# Engineering a nanobody against an SMI1/KNR4 family protein

The target was an SMI1/KNR4 family protein from Verrucomicrobiaceae: MSASVLKLEKRLGISLPADYRSFLVAHRDRLLDHARVFLPPRSGVVDSLLTADELLKNDDRKQIGIPEKSLMCIGGNLLGGYLYTKVSSDALGQIHYMERYEFREQFPSFSAFLDDTQPEAA

The starting nanobody, numbered sequentially rather than by an antibody scheme, was: QVQLVESGGGLVQAGGSLRLSCAVSGRISSTDPMGWFRQAPGKEREFVATIIGSGGSTLYADSVKGRFTISRDTAKNMVFLQMNSLKIEDTALYYCAVSKRNIDDPDADGPFSYYWGQGTQVTVSS

The two are predicted to dock like this:
């Protein structure tokens, strides 16, 4: 069990969904070796996911995401896109993709994000 | 803290090839995404190619797929863009970029910091 995941959950006041929590624990040091391209009809890409340590550091700097929407930034891309997860009890774990200040895509869970994206450029 | 210097641009005829190089100084991780962007006069900067991870996962803009190849030499801290079958519309200032997670940059304003080089000019003539 990652100490950083437990500490983050305590600060958020909520347990992360089991699928995302397990992913963070399994990938403590680095999360992606490959970009994940969204499968049609969705459009987008994620080339970085934050580790639990990075999430905790961003929380320390109050750069966790969009707190008024209960969205925590969990990743992004070199193109200026951002990936968020919902961290409130309503729609907990829902995944949102924002590009150019607009929410473009969403996934019902982190597992759905992994299932509905593929590694590497097409 | 991170500095990028592009080279290898120049004048080339349509159908020709060029290889761009980017030397990166400063601390970067093999999993930090790196890429190439370009800007033609009067246009917004546009994405060309990106490479991430030790596995070398790549993504290309549709306009360059099949013609351009991004690669990296992690030992030399360099990124390359091989450009083949060049077209007049590829004329632009080409920038190398890296995206770093802010855990290594306490002054950053968000979860990611973006660093850019000064650019190298590619001009394709008919």
């Amino acid at each position: 069990m990652s100490a950083s995941v437990l500490k983050l959950e305590k600060r958020l006041g909520i347990s992360l969904p089991a699928d995302y929590r397990s992913f963070l624990v399994a990938h403590r040091d680095r999360l992606l070796d490959h970009a994940r391209v969204f499968l049609p009809p969705r459009s987008g890409v994620v080339d970085s996911l934050l580790t639990a340590d990075e999430l905790l550091k961003n929380d320390d700097r109050k750069q966790i995401g969009i707190p008024e929407k209960s969205l925590m930034c969990i990743g992004g891309n070199l193109l200026g896109g951002y990936l968020y997860t919902k961290v409130s009890s309503d729609a907990l774990g829902q995944i949102h993709y924002m590009e150019r200040y607009e929410f473009r895509e969403q996934f019902p869970s982190f597992s759905a994000f992994l299932d509905d994206t593929q590694p590497e450029a097409a | 803290q991170v500095q990028l210097v592009e080279s290898g641009g120049g004048l080339v005829q349509a159908g020709g090839s060029l290889r761009l190089s980017c030397a990166v100084s400063g601390r970067i991780s093999s999993t930090d995404p790196m890429g190439w962007f370009r800007q033609a006069p009067g246009k917004e900067r546009e994405f060309v190619a990106t490479i991430i991870g030790s596995g070398g996962s790549t993504l290309y803009a549709d306009s360059v797929k099949g013609r351009f190849t991004i690669s990296r030499d992690t030992a030399k801290n360099m990124v390359f863009l091989q450009m083949n079958s060049l077209k007049i519309e590829d004329t632009a200032l080409y920038y190398c970029a890296v995206s770093k997670r802010n855990i290594d940059d306490p002054d950053a304003d968000g979860p990611f910091s973006y660093y850019w080089g000064q650019g190298t000019q590619v001009t394709v003539s008919s």

All structures and binding outcomes here were predictions, with no experimental measurements behind them.

## The CDR loops and the edges of the site

For the D105S variant, the predicted binding affinity held steady. In CDR3, D105 had only grazed the helical target residue R61, whereas serine hydrogen-bonded to it through the binder's backbone. Elsewhere, framework L59 lost its contact with target V45. The gain and loss may have offset each other, and the starting sequence remained the working design.

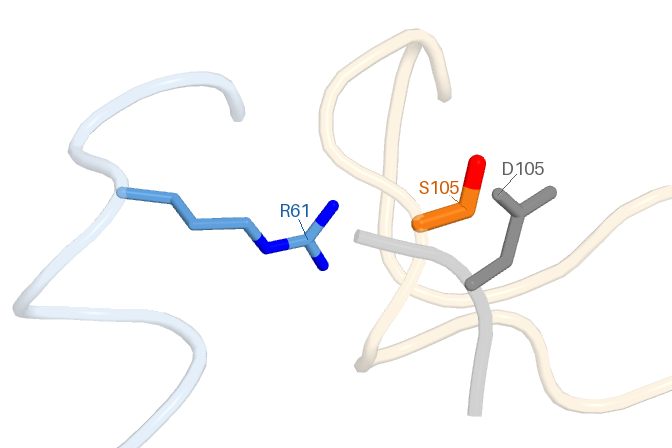
D105S is shown beside target R61, with the old side chain in gray, the new one in orange and the target in blue. Throughout, dashed lines are the polar contacts of just the one model drawn; only those that persist from model to model count as bonds in the text.

Together, G35F, S57V and P106D made predicted binding weaker. In CDR2, S57 had rested against target H34 and hydrogen-bonded to the backbone of target A35. G35 in CDR1 and P106 in CDR3 had lightly touched target L78 and R61, respectively. The variant could not be placed reliably on the target, so the lost serine hydroxyl and the added bulk at position 35 were only possible causes. It was set aside.

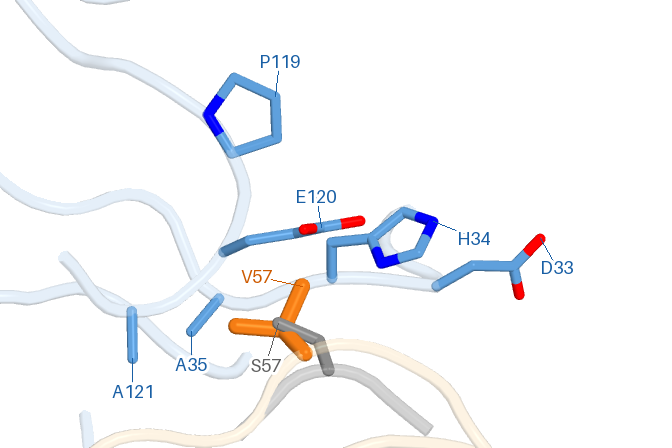
S57V is shown near target D33, H34 and A35, with the variant overlaid on the earlier design's pose.

Carrying P33A, the binder formed a modelled interaction that roughly matched that of the working design. The CDR1 proline had lain against D47 on a target strand, while the smaller alanine only skimmed target D47 and L78. The proline ring thus appeared dispensable, but alanine offered no advantage and was not kept.

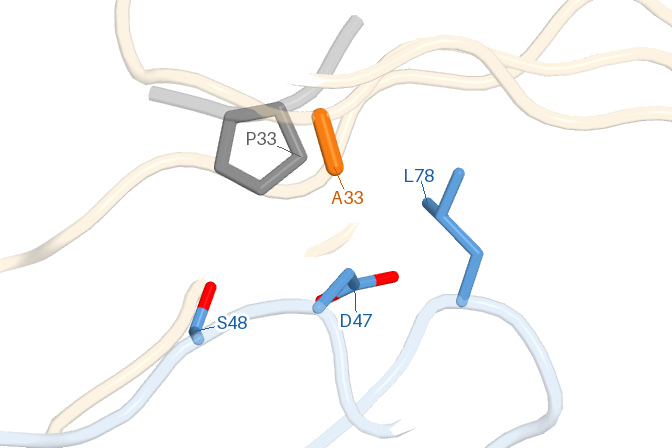
P33A is shown with target D47, S48 and L78.

Following P106D and G110Y, both in CDR3, the binder was predicted to bind more weakly. P106 had made marginal contact with target R61, and G110 with target Q63. Glycine permits backbone shapes that tyrosine disfavors, so the loop may have been strained, but there was no dependable model of the complex to confirm this. The working design was unchanged.

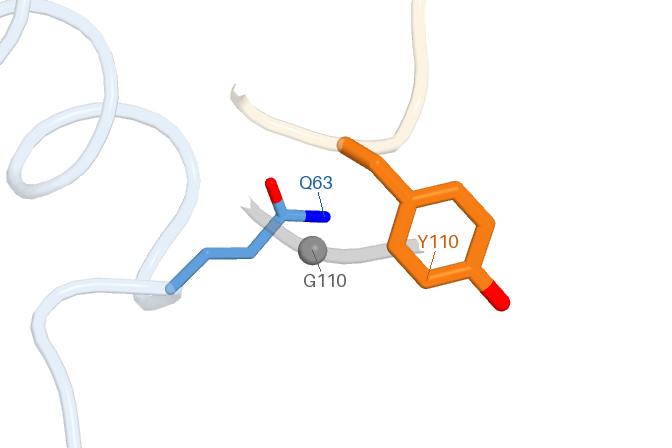
G110Y is shown beside target Q63, with the variant superimposed on the earlier design's pose.

For the variant combining T31I, P33A and G110Y, the computed affinity declined. In CDR1, T31 had lacked a consistent partner and P33 had met target D47; the new contacts were uncertain. Since P33A alone had been tolerated and G110Y had now appeared in two weaker variants, the tyrosine was a reasonable suspect, although it was not tested alone. The combination was dropped.

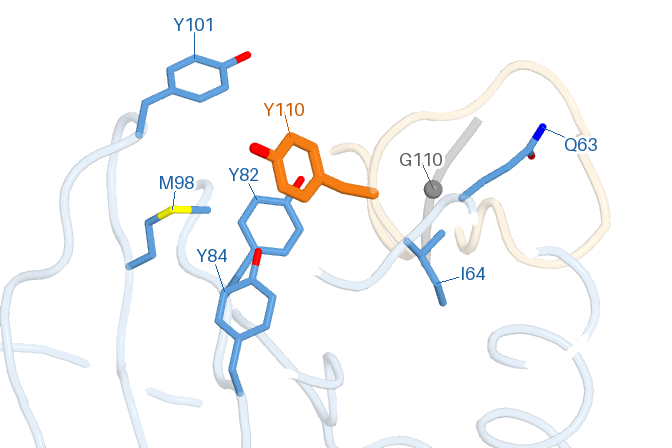
G110Y is shown with target Q63, I64, Y82 and Y84.

G53V made predicted binding essentially no different. The CDR2 glycine had brushed D33 in a target loop, and valine found no lasting partner, although binder I103 gained a backbone hydrogen bond to target R61. A hydrophobic side chain usually helps when it is buried, and this one apparently had nothing to cover. Glycine was retained.

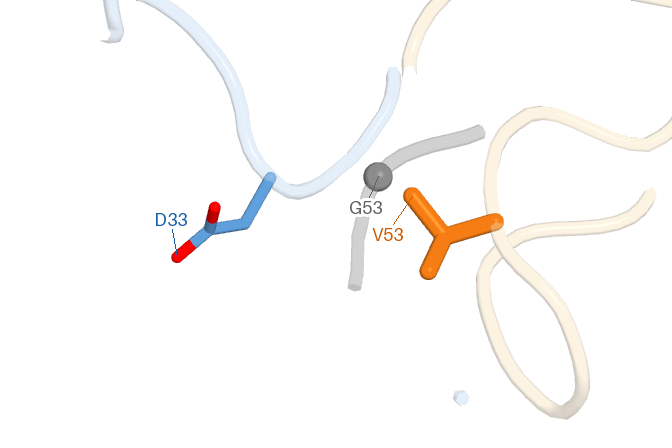
G53V is shown beside target D33.

## CDR3 and the surface around target L78

With G53I and F112M, the binder formed a modelled interaction weaker than that of the working design. Whereas G53 was peripheral, F112 in CDR3 had nestled against target S48, L50, G75, G76 and Y82. A flat aromatic ring suits the exposed backbone of glycines, and flexible methionine may have covered it less well. The variant's position was uncertain, however, and isoleucine could also have contributed. Neither replacement was kept.

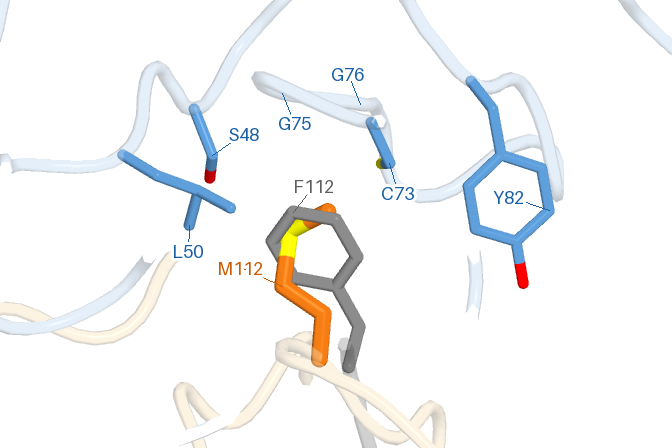
F112M is shown among target S48, L50, G75, G76 and Y82.

After the replacements G35Y, I103D and P106D, the binder was expected to hold the target more weakly. In CDR3, I103 had leaned on the helical target residues E54 and K57. Aspartate would remove that nonpolar surface and bring a negative charge near target E54, while tyrosine at position 35 might crowd target L78. No reliable structure distinguished these possibilities, and the working design stood.

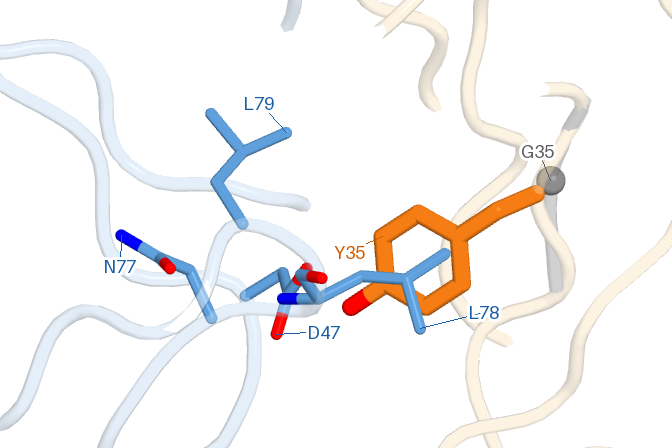
G35Y is shown near target D47, N77, L78 and L79, with the variant overlaid on the earlier design's pose.

For the G35D and V98A variant, the predicted affinity fell. Both G35 and the CDR3 residue V98 had been just within reach of target L78, and their replacements could not be located with confidence. A carboxylate is a poor neighbor for leucine. More generally, all three variants that gave position 35 a side chain had lost ground, suggesting limited room, though each carried other changes. This pair was also discarded.

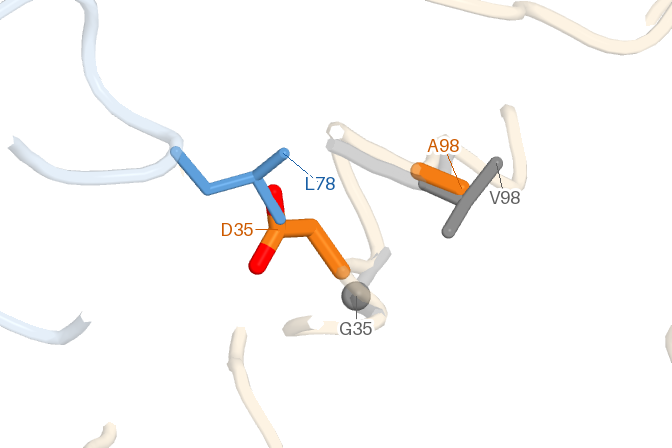
G35D and V98A are shown beside target L78, with the variant superimposed on the earlier design's pose.

Together, T31R, S99M and I103F made predicted binding stronger. In CDR1, arginine reached lightly toward target D29, R30 and L31, where threonine had made no steady contact. In CDR3, methionine kept the contact of S99 with target L78 and extended it to N77. F103 still lay against target E54 and K57 and added a backbone hydrogen bond to R61. Larger side chains probably filled the interface more completely, but their separate contributions were unknown. All three entered the working design.

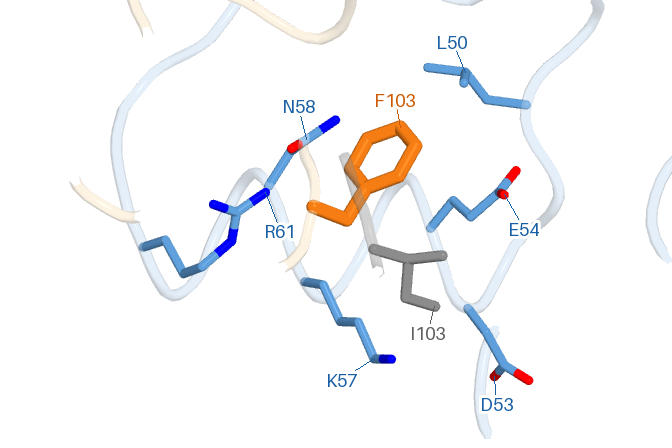
I103F is shown with target D53, E54, K57 and R61.

Carrying T50M, the binder formed a modelled interaction stronger than that of the updated working design. The CDR2 threonine had scarcely reached target L78, whereas methionine settled against both L78 and D47 of the target. Because this was a single replacement, the gain could be assigned to it. The long, flexible, largely nonpolar side chain probably filled a gap that short, branched threonine had left open. T50M was carried forward.

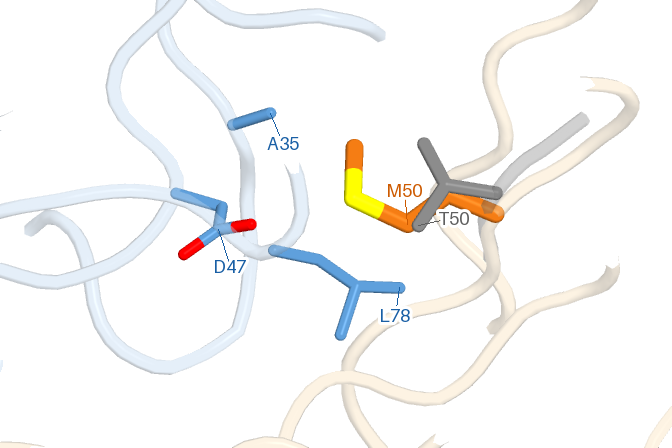
T50M is shown with target A35, D47 and L78.

## The target's helical face and the region around its D47

Following G55F and P111E, the binder was predicted to bind far more weakly. G55 in CDR2 had only grazed the target's terminal A122, but P111 in CDR3 had sat against target L50 and C73. Glutamate would place a charge on this nonpolar patch and remove proline's restraint on the loop next to binder F112. That was a plausible explanation, although no trustworthy complex emerged and G55F could have shared the blame. Both were rejected.

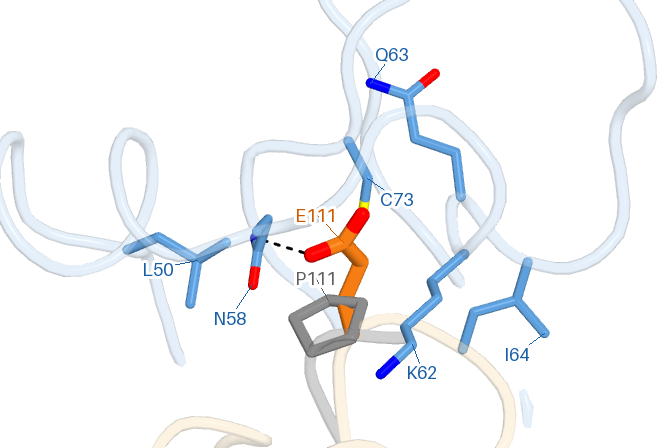
P111E is shown with target L50, N58, Q63 and C73.

For the P33V and P106D variant, the computed affinity improved. Valine preserved the contact with target D47 and added one with L78, a good match for its nonpolar branches. P106 had no stable partner in the working design, but aspartate formed a salt bridge with target K57. Binder I52 and F103 gained contacts with target A35 and D53, respectively, and the backbone of binder G110 hydrogen-bonded to target Q63. Binder R101 lost its packing against target E54.

Both replacements joined the working design, and neither could be credited alone. P106D had appeared in three weaker variants, so either its companions had caused those losses or its effect depended on the surrounding sequence.

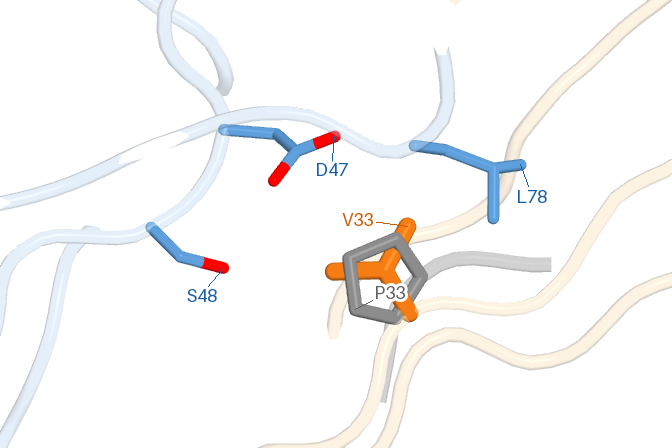
P33V is shown with target D47, S48 and L78.

Together, G56S, A108N and Y114H made predicted binding weaker. The local changes were small: S56 in CDR2 brushed target H34, and N108 in CDR3 stayed near target Q63 but lost alanine's slight contact with R61. Also in CDR3, H114 reproduced tyrosine's hydrogen bond to the target N77 backbone and its contacts with L78 and G80.

The clearer losses lay elsewhere. The salt bridge from binder D106 to target K57 disappeared, as did the backbone hydrogen bonds from binder D105 and G110 to target R61 and Q63. This suggested a shift in CDR3, and the variant was not adopted.

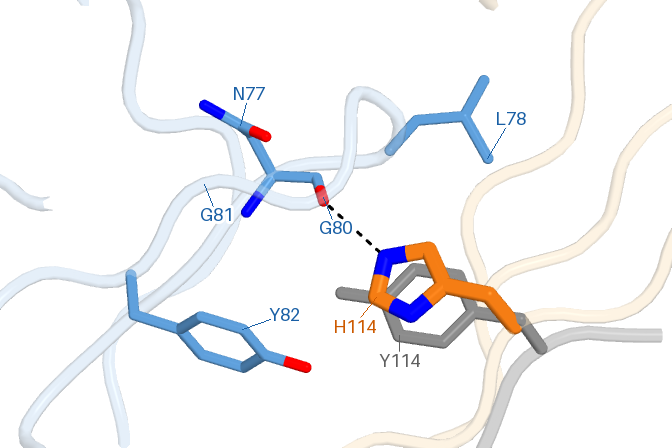
Y114H is shown with target N77, L78 and G80.

Carrying V33P, M99K and Y114H, the binder formed a modelled interaction far weaker than that of the working design. K99 kept methionine's contacts and added a salt bridge with target D47, plus hydrogen bonds to target S48 and the backbone of G76 and N77. However, P33 lost contact with target L78, and H114 lost both the bond to target N77 and the contact with G80. Binder F103, D106 and G110 also parted from target D53, K57 and Q63, respectively, although binder R101 regained its packing against target E54.

Lysine's new bonds may not have repaid the cost of removing its charge from water, but the other replacements could also have driven the decline. None was kept.

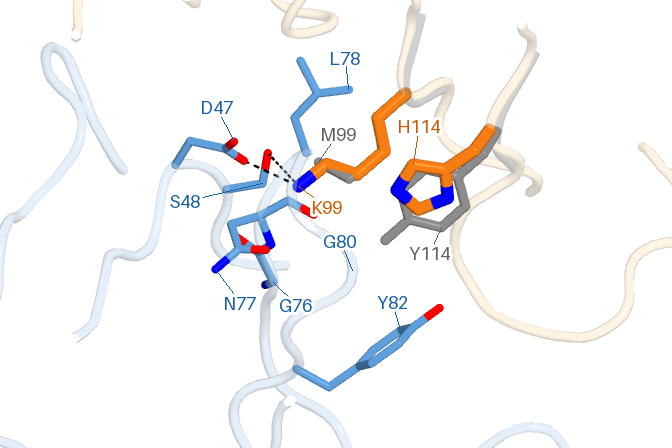
M99K and Y114H are shown with target D47, S48, G76, N77 and L78.

## The interface as a whole

The best design carried T31R, P33V, T50M, S99M, I103F and P106D. It was predicted to bind far better than the starting nanobody, and its interface was modelled with moderate confidence.

Its sequence was: QVQLVESGGGLVQAGGSLRLSCAVSGRISSRDVMGWFRQAPGKEREFVAMIIGSGGSTLYADSVKGRFTISRDTAKNMVFLQMNSLKIEDTALYYCAVMKRNFDDDDADGPFSYYWGQGTQVTVSS

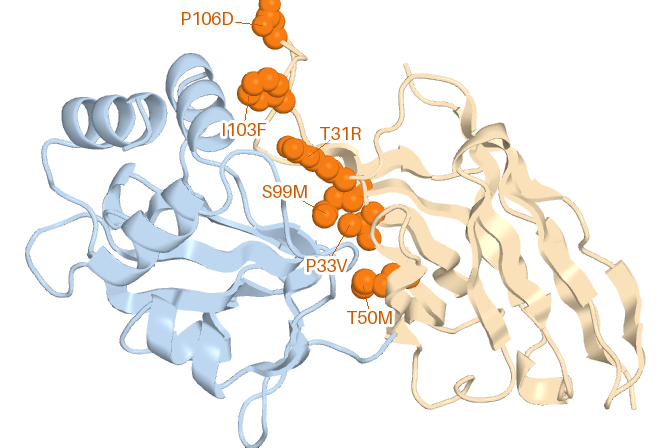
The final complex is shown with the target in pale blue, the binder in pale orange and the side chains that differ from the start as orange spheres.

The predictions favored nonpolar side chains around target L78 and the nearby D47 and N77: valine at binder position 33 and methionines at 50 and 99. Of these, only M50 had its benefit isolated. Framework F37 and F47 covered target L78 and L79, while binder Y114 combined aromatic packing with a hydrogen bond to the target N77 backbone. Binder P111 and F112 supplied rigid, nonpolar rings against target L50 and its surroundings.

Along the target's helical face, the favored arrangement was an aromatic residue at binder position 103 flanked by complementary charges, binder R101 for target E54 and binder D106 for target K57. At the edge, the long polar side chain of binder R31 reached target D29 and L31.

The predictions disfavored variants with a bulky or charged residue at binder position 35, tyrosine at 110, methionine at 112, histidine at 114, or a charge at 99, 103 or 111, although all of these came in combinations. Overall, they favored filling the space around target L78 while preserving the hold of CDR3 on target K57, R61 and Q63.